# Variants of a minibinder against ureidoglycolate hydrolase

The target is ureidoglycolate hydrolase from Acidobacteriota.

Target sequence: MNVVRLKVQPMTRESFAPFGVLIDSRGSVEIDLGEGRPSLTGATSEWRPLRFDFMARHKRTMQVFSPLASSASIIAVAPPNDADAPEVEKILAFLVDGRLPYAYHKGTWHTPPFPVKEWSSYLVVDRAGTLDDDWELVDLKATHQKVFEIEL

Starting binder sequence: GKIKKSAELFVKDKGRMSKEIKELIEKDDESDLDKLLELAEEYVENDEDKKENIKWMKKNPNYYKF

Folding the sequences together gives this model.
Amino acid sequence: MNVVRLKVQPMTRESFAPFGVLIDSRGSVEIDLGEGRPSLTGATSEWRPLRFDFMARHKRTMQVFSPLASSASIIAVAPPNDADAPEVEKILAFLVDGRLPYAYHKGTWHTPPFPVKEWSSYLVVDRAGTLDDDWELVDLKATHQKVFEIEL
Amino acid sequence: GKIKKSAELFVKDKGRMSKEIKELIEKDDESDLDKLLELAEEYVENDEDKKENIKWMKKNPNYYKF
């Protein structure tokens, strides 16, 4: 079992482009939710160590995360692919500064947000029912013998 | 549903999985989430990463929305 260390980097429109869209003041972003109704879910996560052994993806919906209360977080992502697991060498970690929403492309592998402080809150927008029919989760410790640590 | 997805975070070997956990997964009833997580703590006692996952899931009721 190997521990892979990921250095956190700033999220910009350019750096995030393989994974999704940073939604800033430069214009509207059209969000493709696929067929179905939109779902809006508020969530709050409490702090946990910057360490993960799983990722998930949704292939039929883009997914928006909108920070609430200016709460900052860190995410880990990998680009969409046609395999049943992320390309481990392409996993990157980003700082979400808490002021701007971001949206994942359909198929982007990702973790739940990691609060920077004691907690972070966010609004999630995706297609209703995604958990039931469009949630692929991979245990990377089991499939790749890797655990990931994010370094600030 | 929620129970099946939660189990994917800690179940690697269905043959090792307890009958109680199997029954909860088959039923897939959201009201059983607390019971699943209690049983999971025993199931993963020797895997510190899985234990942290379960601890986090208990604290974060909307953990599945990612």

All structures and binding effects described here are computed predictions, and none has been measured.

## 1. Glutamine in place of Asp47

Glutamine in place of the binder's Asp47 is predicted to strongly destabilize the complex. The aspartate sits in a loop and forms a salt bridge with target Lys141. Glutamine is longer and uncharged, and the variant cannot be placed reliably on the target, which suggests that the charge pairing matters. The starting design remains the current lead.

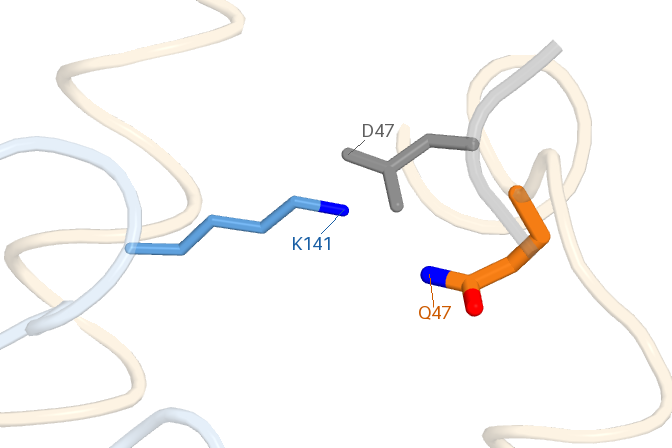
Glutamine (orange) in place of Asp47 (gray), overlaid on the earlier design's pose beside target Lys141 (blue). Here and below, any dashes link polar atoms that lie close in one sampled model; the text counts only contacts that most of the models share.

## 2. Leucine in place of Phe66

With leucine in place of Phe66, the binder's last residue, the variant ranks better. The phenylalanine lies against target Phe54, Ala56, His110, Thr111, Pro112 and Trp135, and its backbone hydrogen-bonds to His58. Leucine settles instead among target Ala43, Ser45, Pro112 and Pro113, where a smaller aliphatic side chain may fit more easily.

Contacts in the binder's first helix change too. Lys2 reaches target Trp135, Leu9 touches target Asp139, and Lys12 forms a salt bridge with that aspartate, while Lys5 loses its hydrogen bond to the Trp135 backbone. Part of the gain may therefore arise away from position 66. Leu66 is carried forward.

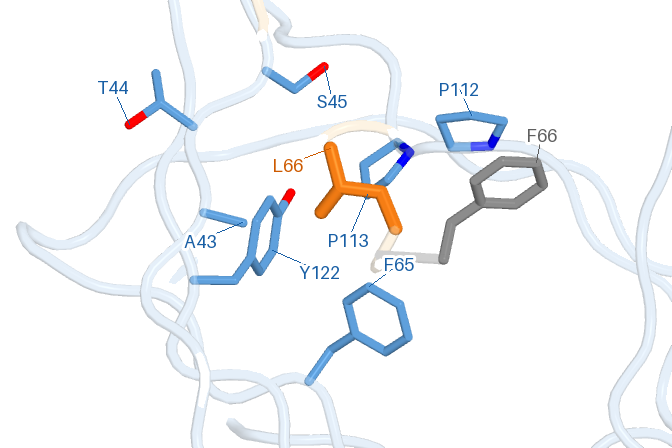
Leucine in place of Phe66, with target Ala43, Ser45, Pro112 and Pro113 among the residues shown.

## 3. Glutamate in place of Lys50

Glutamate in place of Lys50, in the binder's fourth helix, is expected to reduce affinity sharply. The lysine forms salt bridges with target Asp53 and Asp139. Reversing its charge would set a carboxylate against these acidic residues, and repulsion is a likely reason that no dependable binding mode emerges. Lys50 stays.

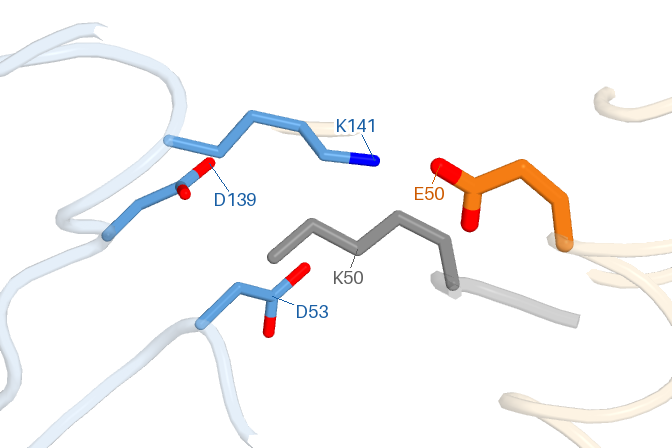
Glutamate in place of Lys50, superimposed on the earlier pose with target Asp53, Asp139 and Lys141.

## 4. Leucine in place of Tyr64

Leucine in place of Tyr64 is predicted to be highly deleterious. From the binder's C-terminal loop, the tyrosine rests against target Leu131 and Trp135. Leucine may be too small to cover that surface in this design, although the variant's placement is too uncertain to show it. The current lead keeps Tyr64.

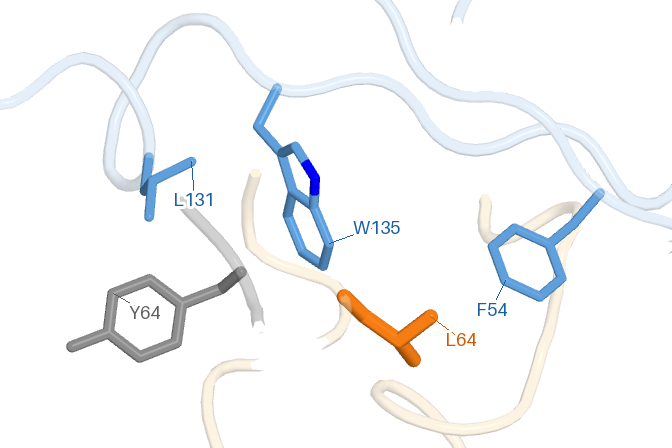
Leucine in place of Tyr64, near target Phe54, Leu131 and Trp135.

## 5. Phenylalanine in place of Lys50, tryptophan in place of Tyr64

A variant combining phenylalanine in place of Lys50 with tryptophan in place of Tyr64 ranks far worse. It yields no trustworthy model of the complex. Phenylalanine cannot reproduce the lysine's salt bridges with target Asp53 and Asp139, and tryptophan would add bulk beside target Leu131 and Trp135. The lost charge is a plausible cause, but this variant does not separate the replacements. Neither is kept.

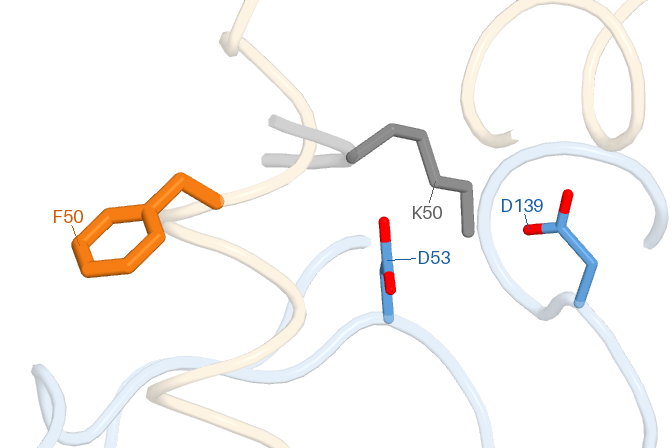
Phenylalanine in place of Lys50, laid over the earlier pose with target Asp53 and Asp139.

## 6. Arginine in place of Asp47, glycine in place of Trp56

Arginine in place of Asp47, together with glycine in place of Trp56, is predicted to destabilize the complex severely. In the current lead, Asp47 pairs with target Lys141 despite lying near the like-charged target Asp53. Trp56, in the fourth helix, contacts target Ser45, Arg48 and Pro112 and hydrogen-bonds to the backbone of target Glu46.

Arginine would face Lys141 with a positive charge, while glycine removes the side chain and tends to loosen helices. Either could explain why the variant has no well-defined position on the target, and both are dropped.

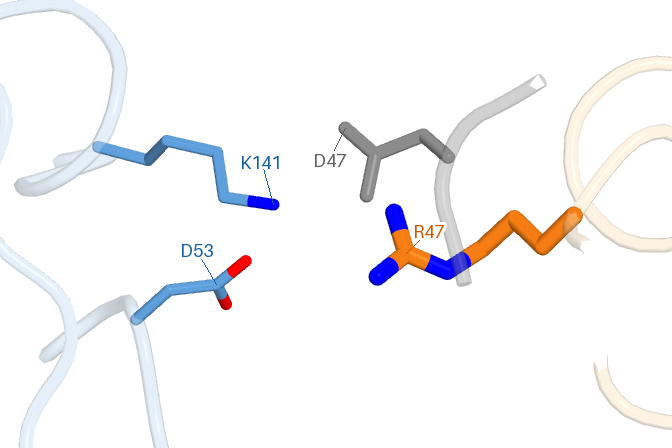
Arginine in place of Asp47, overlaid on the earlier pose with target Asp53 and Lys141.

## 7. Phenylalanine in place of Leu9

Phenylalanine in place of Leu9, in the first helix, is expected to enhance affinity. Both side chains touch target Phe54, Leu137 and Asp139. With the partners unchanged, the likely benefit is that a broad aromatic ring covers the hydrophobic patch of Phe54 and Leu137 more fully. Phe9 joins Leu66 in the current lead.

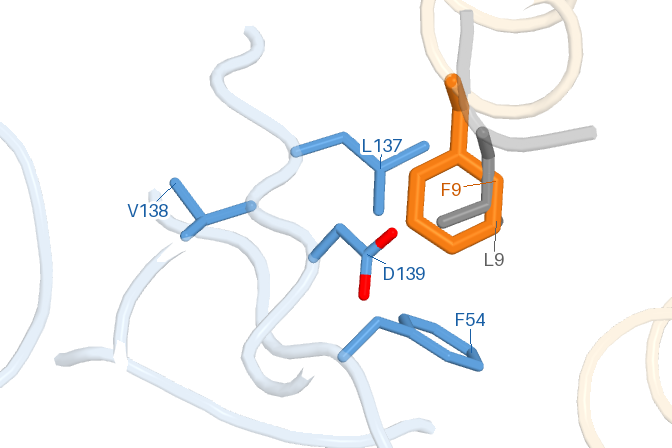
Phenylalanine in place of Leu9, with target Phe54, Leu137, Val138 and Asp139.

## 8. Isoleucine in place of Phe9

Putting isoleucine in place of Phe9 makes the design rank much worse. Isoleucine still meets target Leu137 but no longer reaches Phe54 or Asp139, and the binder's Met57 also loses contact with target Phe54. Since leucine has the same volume and does span the patch, isoleucine's branching close to the backbone is probably the difficulty. Phe9 is retained.

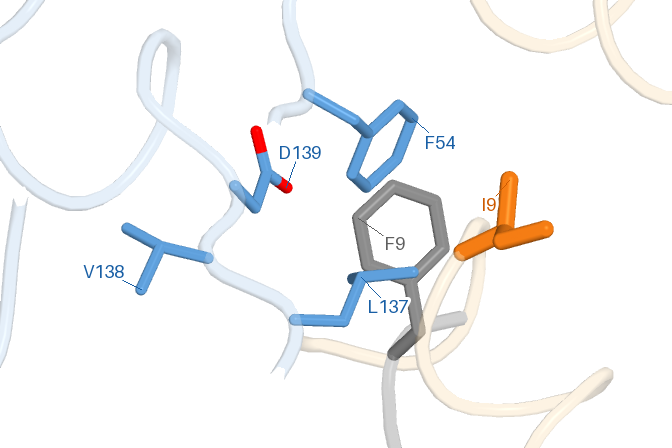
Isoleucine in place of Phe9, beside target Phe54, Leu137, Val138 and Asp139.

## 9. Alanine in place of Phe9

Alanine in place of Phe9 is predicted to be strongly deleterious. A methyl group can replace little of the ring's contact with target Phe54, Leu137 and Asp139, and the modelled binding mode becomes unreliable. Position 9 appears to act as a hydrophobic anchor. The current lead is unchanged.

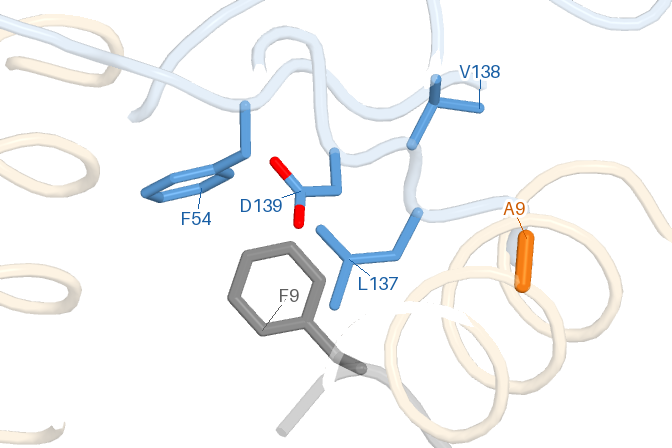
Alanine in place of Phe9, superimposed on the earlier pose with target Phe54, Leu137, Val138 and Asp139.

## 10. Tyrosine in place of Asp47

Tyrosine in place of Asp47 is expected to reduce affinity greatly. It would relieve the like-charge approach to target Asp53, but it also gives up the salt bridge with target Lys141, and no convincing complex results. Amide, basic and aromatic replacements all fare poorly here, pointing to a need for the short acidic side chain. Asp47 stays.

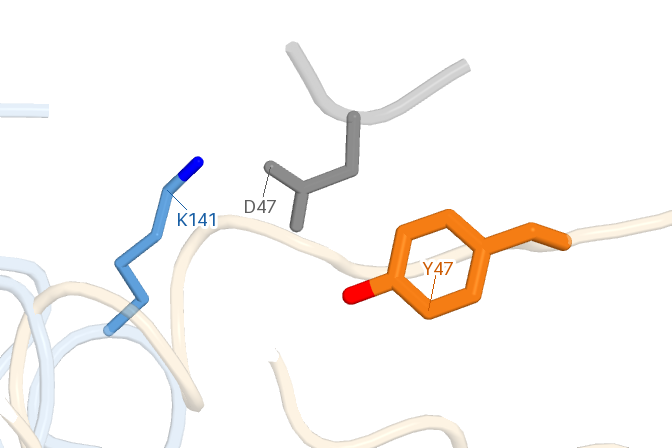
Tyrosine in place of Asp47, laid over the earlier pose next to target Lys141.

## 11. Tryptophan in place of Tyr64, methionine in place of Leu66

The combination of tryptophan in place of Tyr64 and methionine in place of Leu66 is predicted to be roughly neutral. Tryptophan preserves the contacts with target Leu131 and Trp135. Methionine keeps target Ala43, Pro112 and Pro113, trades target Ser45 for target Phe65, and hydrogen-bonds through its backbone to target His110. The binder's Asn60 loses a contact with target Glu46.

These exchanges seem to balance, and neither replacement is adopted. The tolerance of Trp64 here suggests that losing Lys50 is the main problem in variant 5.

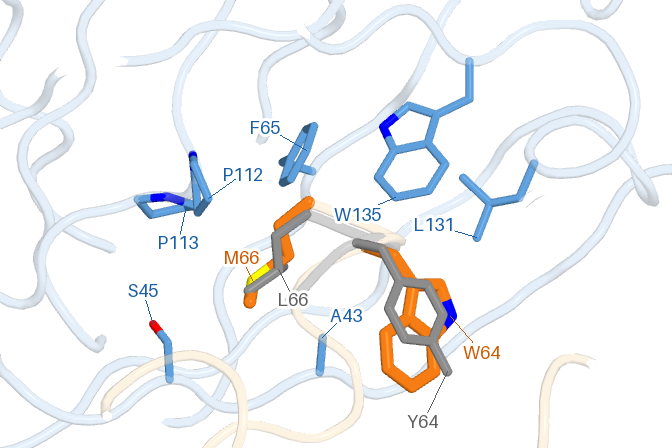
Tryptophan in place of Tyr64 and methionine in place of Leu66, with target residues including Ala43, Phe65, Pro112, Leu131 and Trp135.

## 12. Glutamate in place of Lys50, alongside Phe9

Glutamate in place of Lys50, now in a design carrying Phe9, again ranks far worse. The lysine's salt bridges with target Asp53 and Asp139 are no longer possible, and the binder's placement is uncertain. The aromatic anchor apparently cannot offset a charge reversal at this acidic site, so Lys50 is kept.

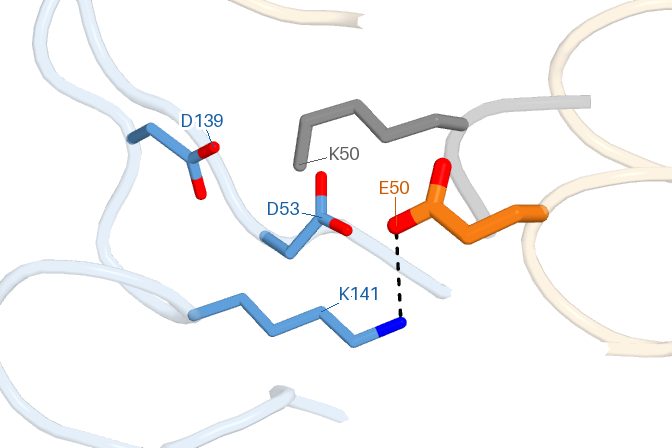
Glutamate in place of Lys50, with target Asp53, Asp139 and Lys141.

## 13. Valine in place of Lys2

Valine in place of Lys2, early in the first helix, is predicted to stabilize the complex. Both residues lie against target Leu131 and Trp135, so the contacts alone do not explain the gain. A compact nonpolar side chain may suit this hydrophobic surface better than a flexible, charged one. Val2 is carried forward with Phe9 and Leu66.

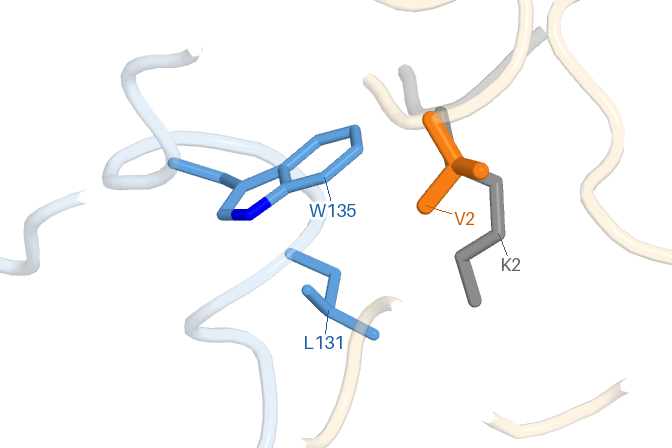
Valine in place of Lys2, beside target Leu131 and Trp135.

## 14. Arginine in place of Trp56

Arginine in place of Trp56 is expected to leave affinity about the same. Of the tryptophan's target partners, Ser45, Glu46, Arg48 and Pro112, arginine retains only the like-charged Arg48. Binder Met57 also parts from target Phe54, and binder Asn60 loses its hydrogen bond to the Glu46 backbone.

In possible compensation, binder Lys59 forms a salt bridge with target Glu46, and binder Asp49 comes against target Asp53. The indole thus seems dispensable, but the current lead keeps Trp56.

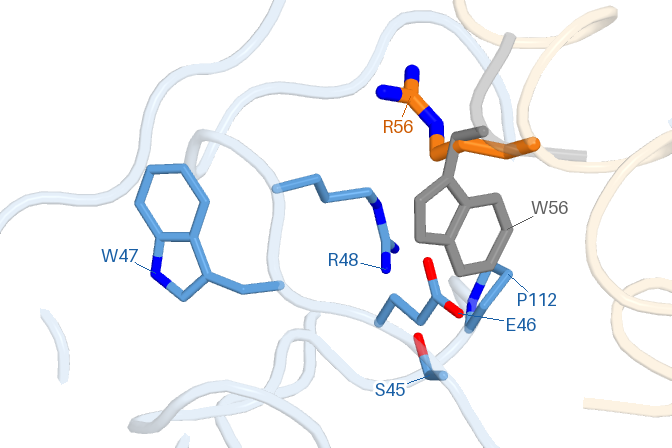
Arginine in place of Trp56, with target Ser45, Glu46, Trp47, Arg48 and Pro112.

## 15. Serine in place of Phe9, asparagine in place of Asp49

Serine in place of Phe9 and asparagine in place of Asp49 are together predicted to be very deleterious. Asp49, in the fourth helix, forms salt bridges with target Arg51 and Lys141 and touches target Val147, though it also lies near the acidic target Asp53. Asparagine removes that charge, while serine withdraws the ring from target Phe54 and Leu137.

The complex can no longer be modelled with confidence. Shrinking position 9 is enough to cause this in variant 9, so the cost of Asn49 itself is unknown. Both replacements are discarded.

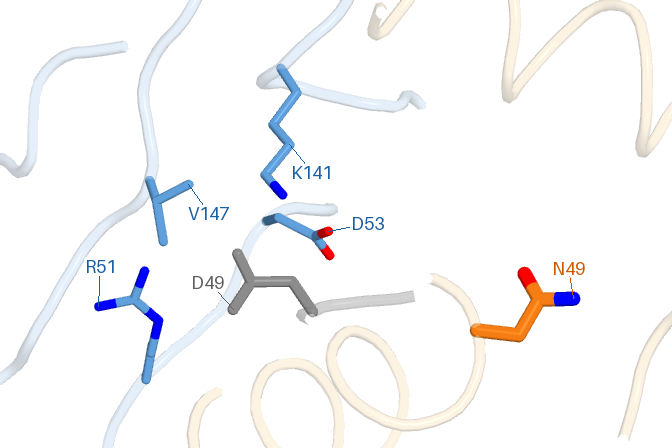
Asparagine in place of Asp49, overlaid on the earlier pose with target Arg51, Asp53, Lys141 and Val147.

## 16. Glutamine in place of Trp56, leucine in place of Tyr64

Glutamine in place of Trp56, paired with leucine in place of Tyr64, is predicted to be beneficial. Glutamine keeps only the contact with target Arg48. Leucine leaves the tyrosine's site on target Leu131 and Trp135 for target Phe54 and Leu137, and its backbone hydrogen-bonds to Trp135.

Elsewhere in the binder, Lys5 regains its hydrogen bond to the Trp135 backbone, and Asp49 nestles against target Arg51 and Asp53. Val2 loses target Leu131, Met57 loses target Phe54, and Asn60 no longer bonds to the backbone of target Glu46.

Leu64 alone ranks far worse in variant 4, so its effect seems to depend on context. The smaller Gln56 may let the C-terminal loop resettle, but Val2 and Phe9 are also absent from that earlier variant, and neither new replacement can take sole credit. Both are kept.

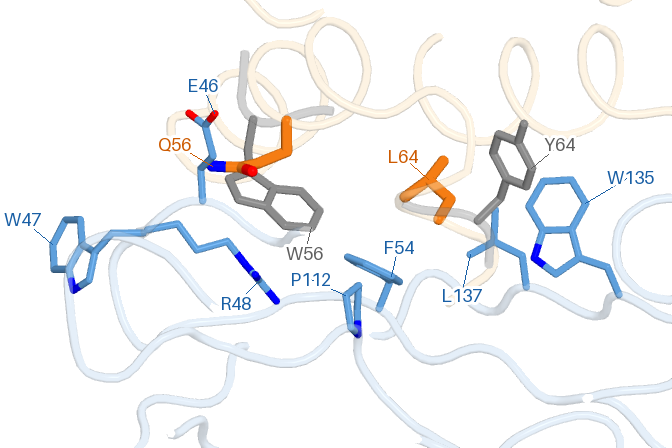
Glutamine in place of Trp56 and leucine in place of Tyr64, with target residues including Arg48, Phe54, Trp135 and Leu137.

## The best design and what the target favors

Variant 16 is the best design overall. With Val2, Phe9, Gln56, Leu64 and Leu66, it ranks far better than the starting design, and its interface is predicted with confidence.

Final binder sequence: GVIKKSAEFFVKDKGRMSKEIKELIEKDDESDLDKLLELAEEYVENDEDKKENIKQMKKNPNYLKL

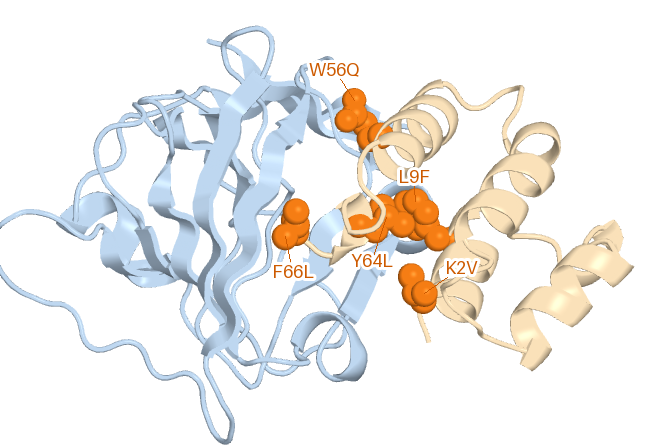
The whole final complex, with the target in pale blue, the binder in pale orange and the side chains that differ from the start as orange spheres.

The predictions favor a binder that matches the target's cluster of charges. Binder Lys50 pairs with target Asp53 and Asp139, and binder Asp47 with target Lys141. Binder Asp49 bridges target Arg51 and Lys141, although its contribution is not isolated. Every variant that removes or reverses one of these charges ranks far worse.

The predictions also favor covering the target's hydrophobic surface. Phenylalanine is the best residue tried at binder position 9, against target Phe54 and Leu137, and valine is preferred to lysine at position 2, beside target Trp135. At position 66, near target Pro112, leucine outranks phenylalanine. Position 56 can accept a long polar side chain, while position 64 takes an aromatic residue or, in the final context, leucine, so these positions are best evaluated together. The replacements to avoid are those that break the charge pairs or leave a small or β-branched side chain at position 9.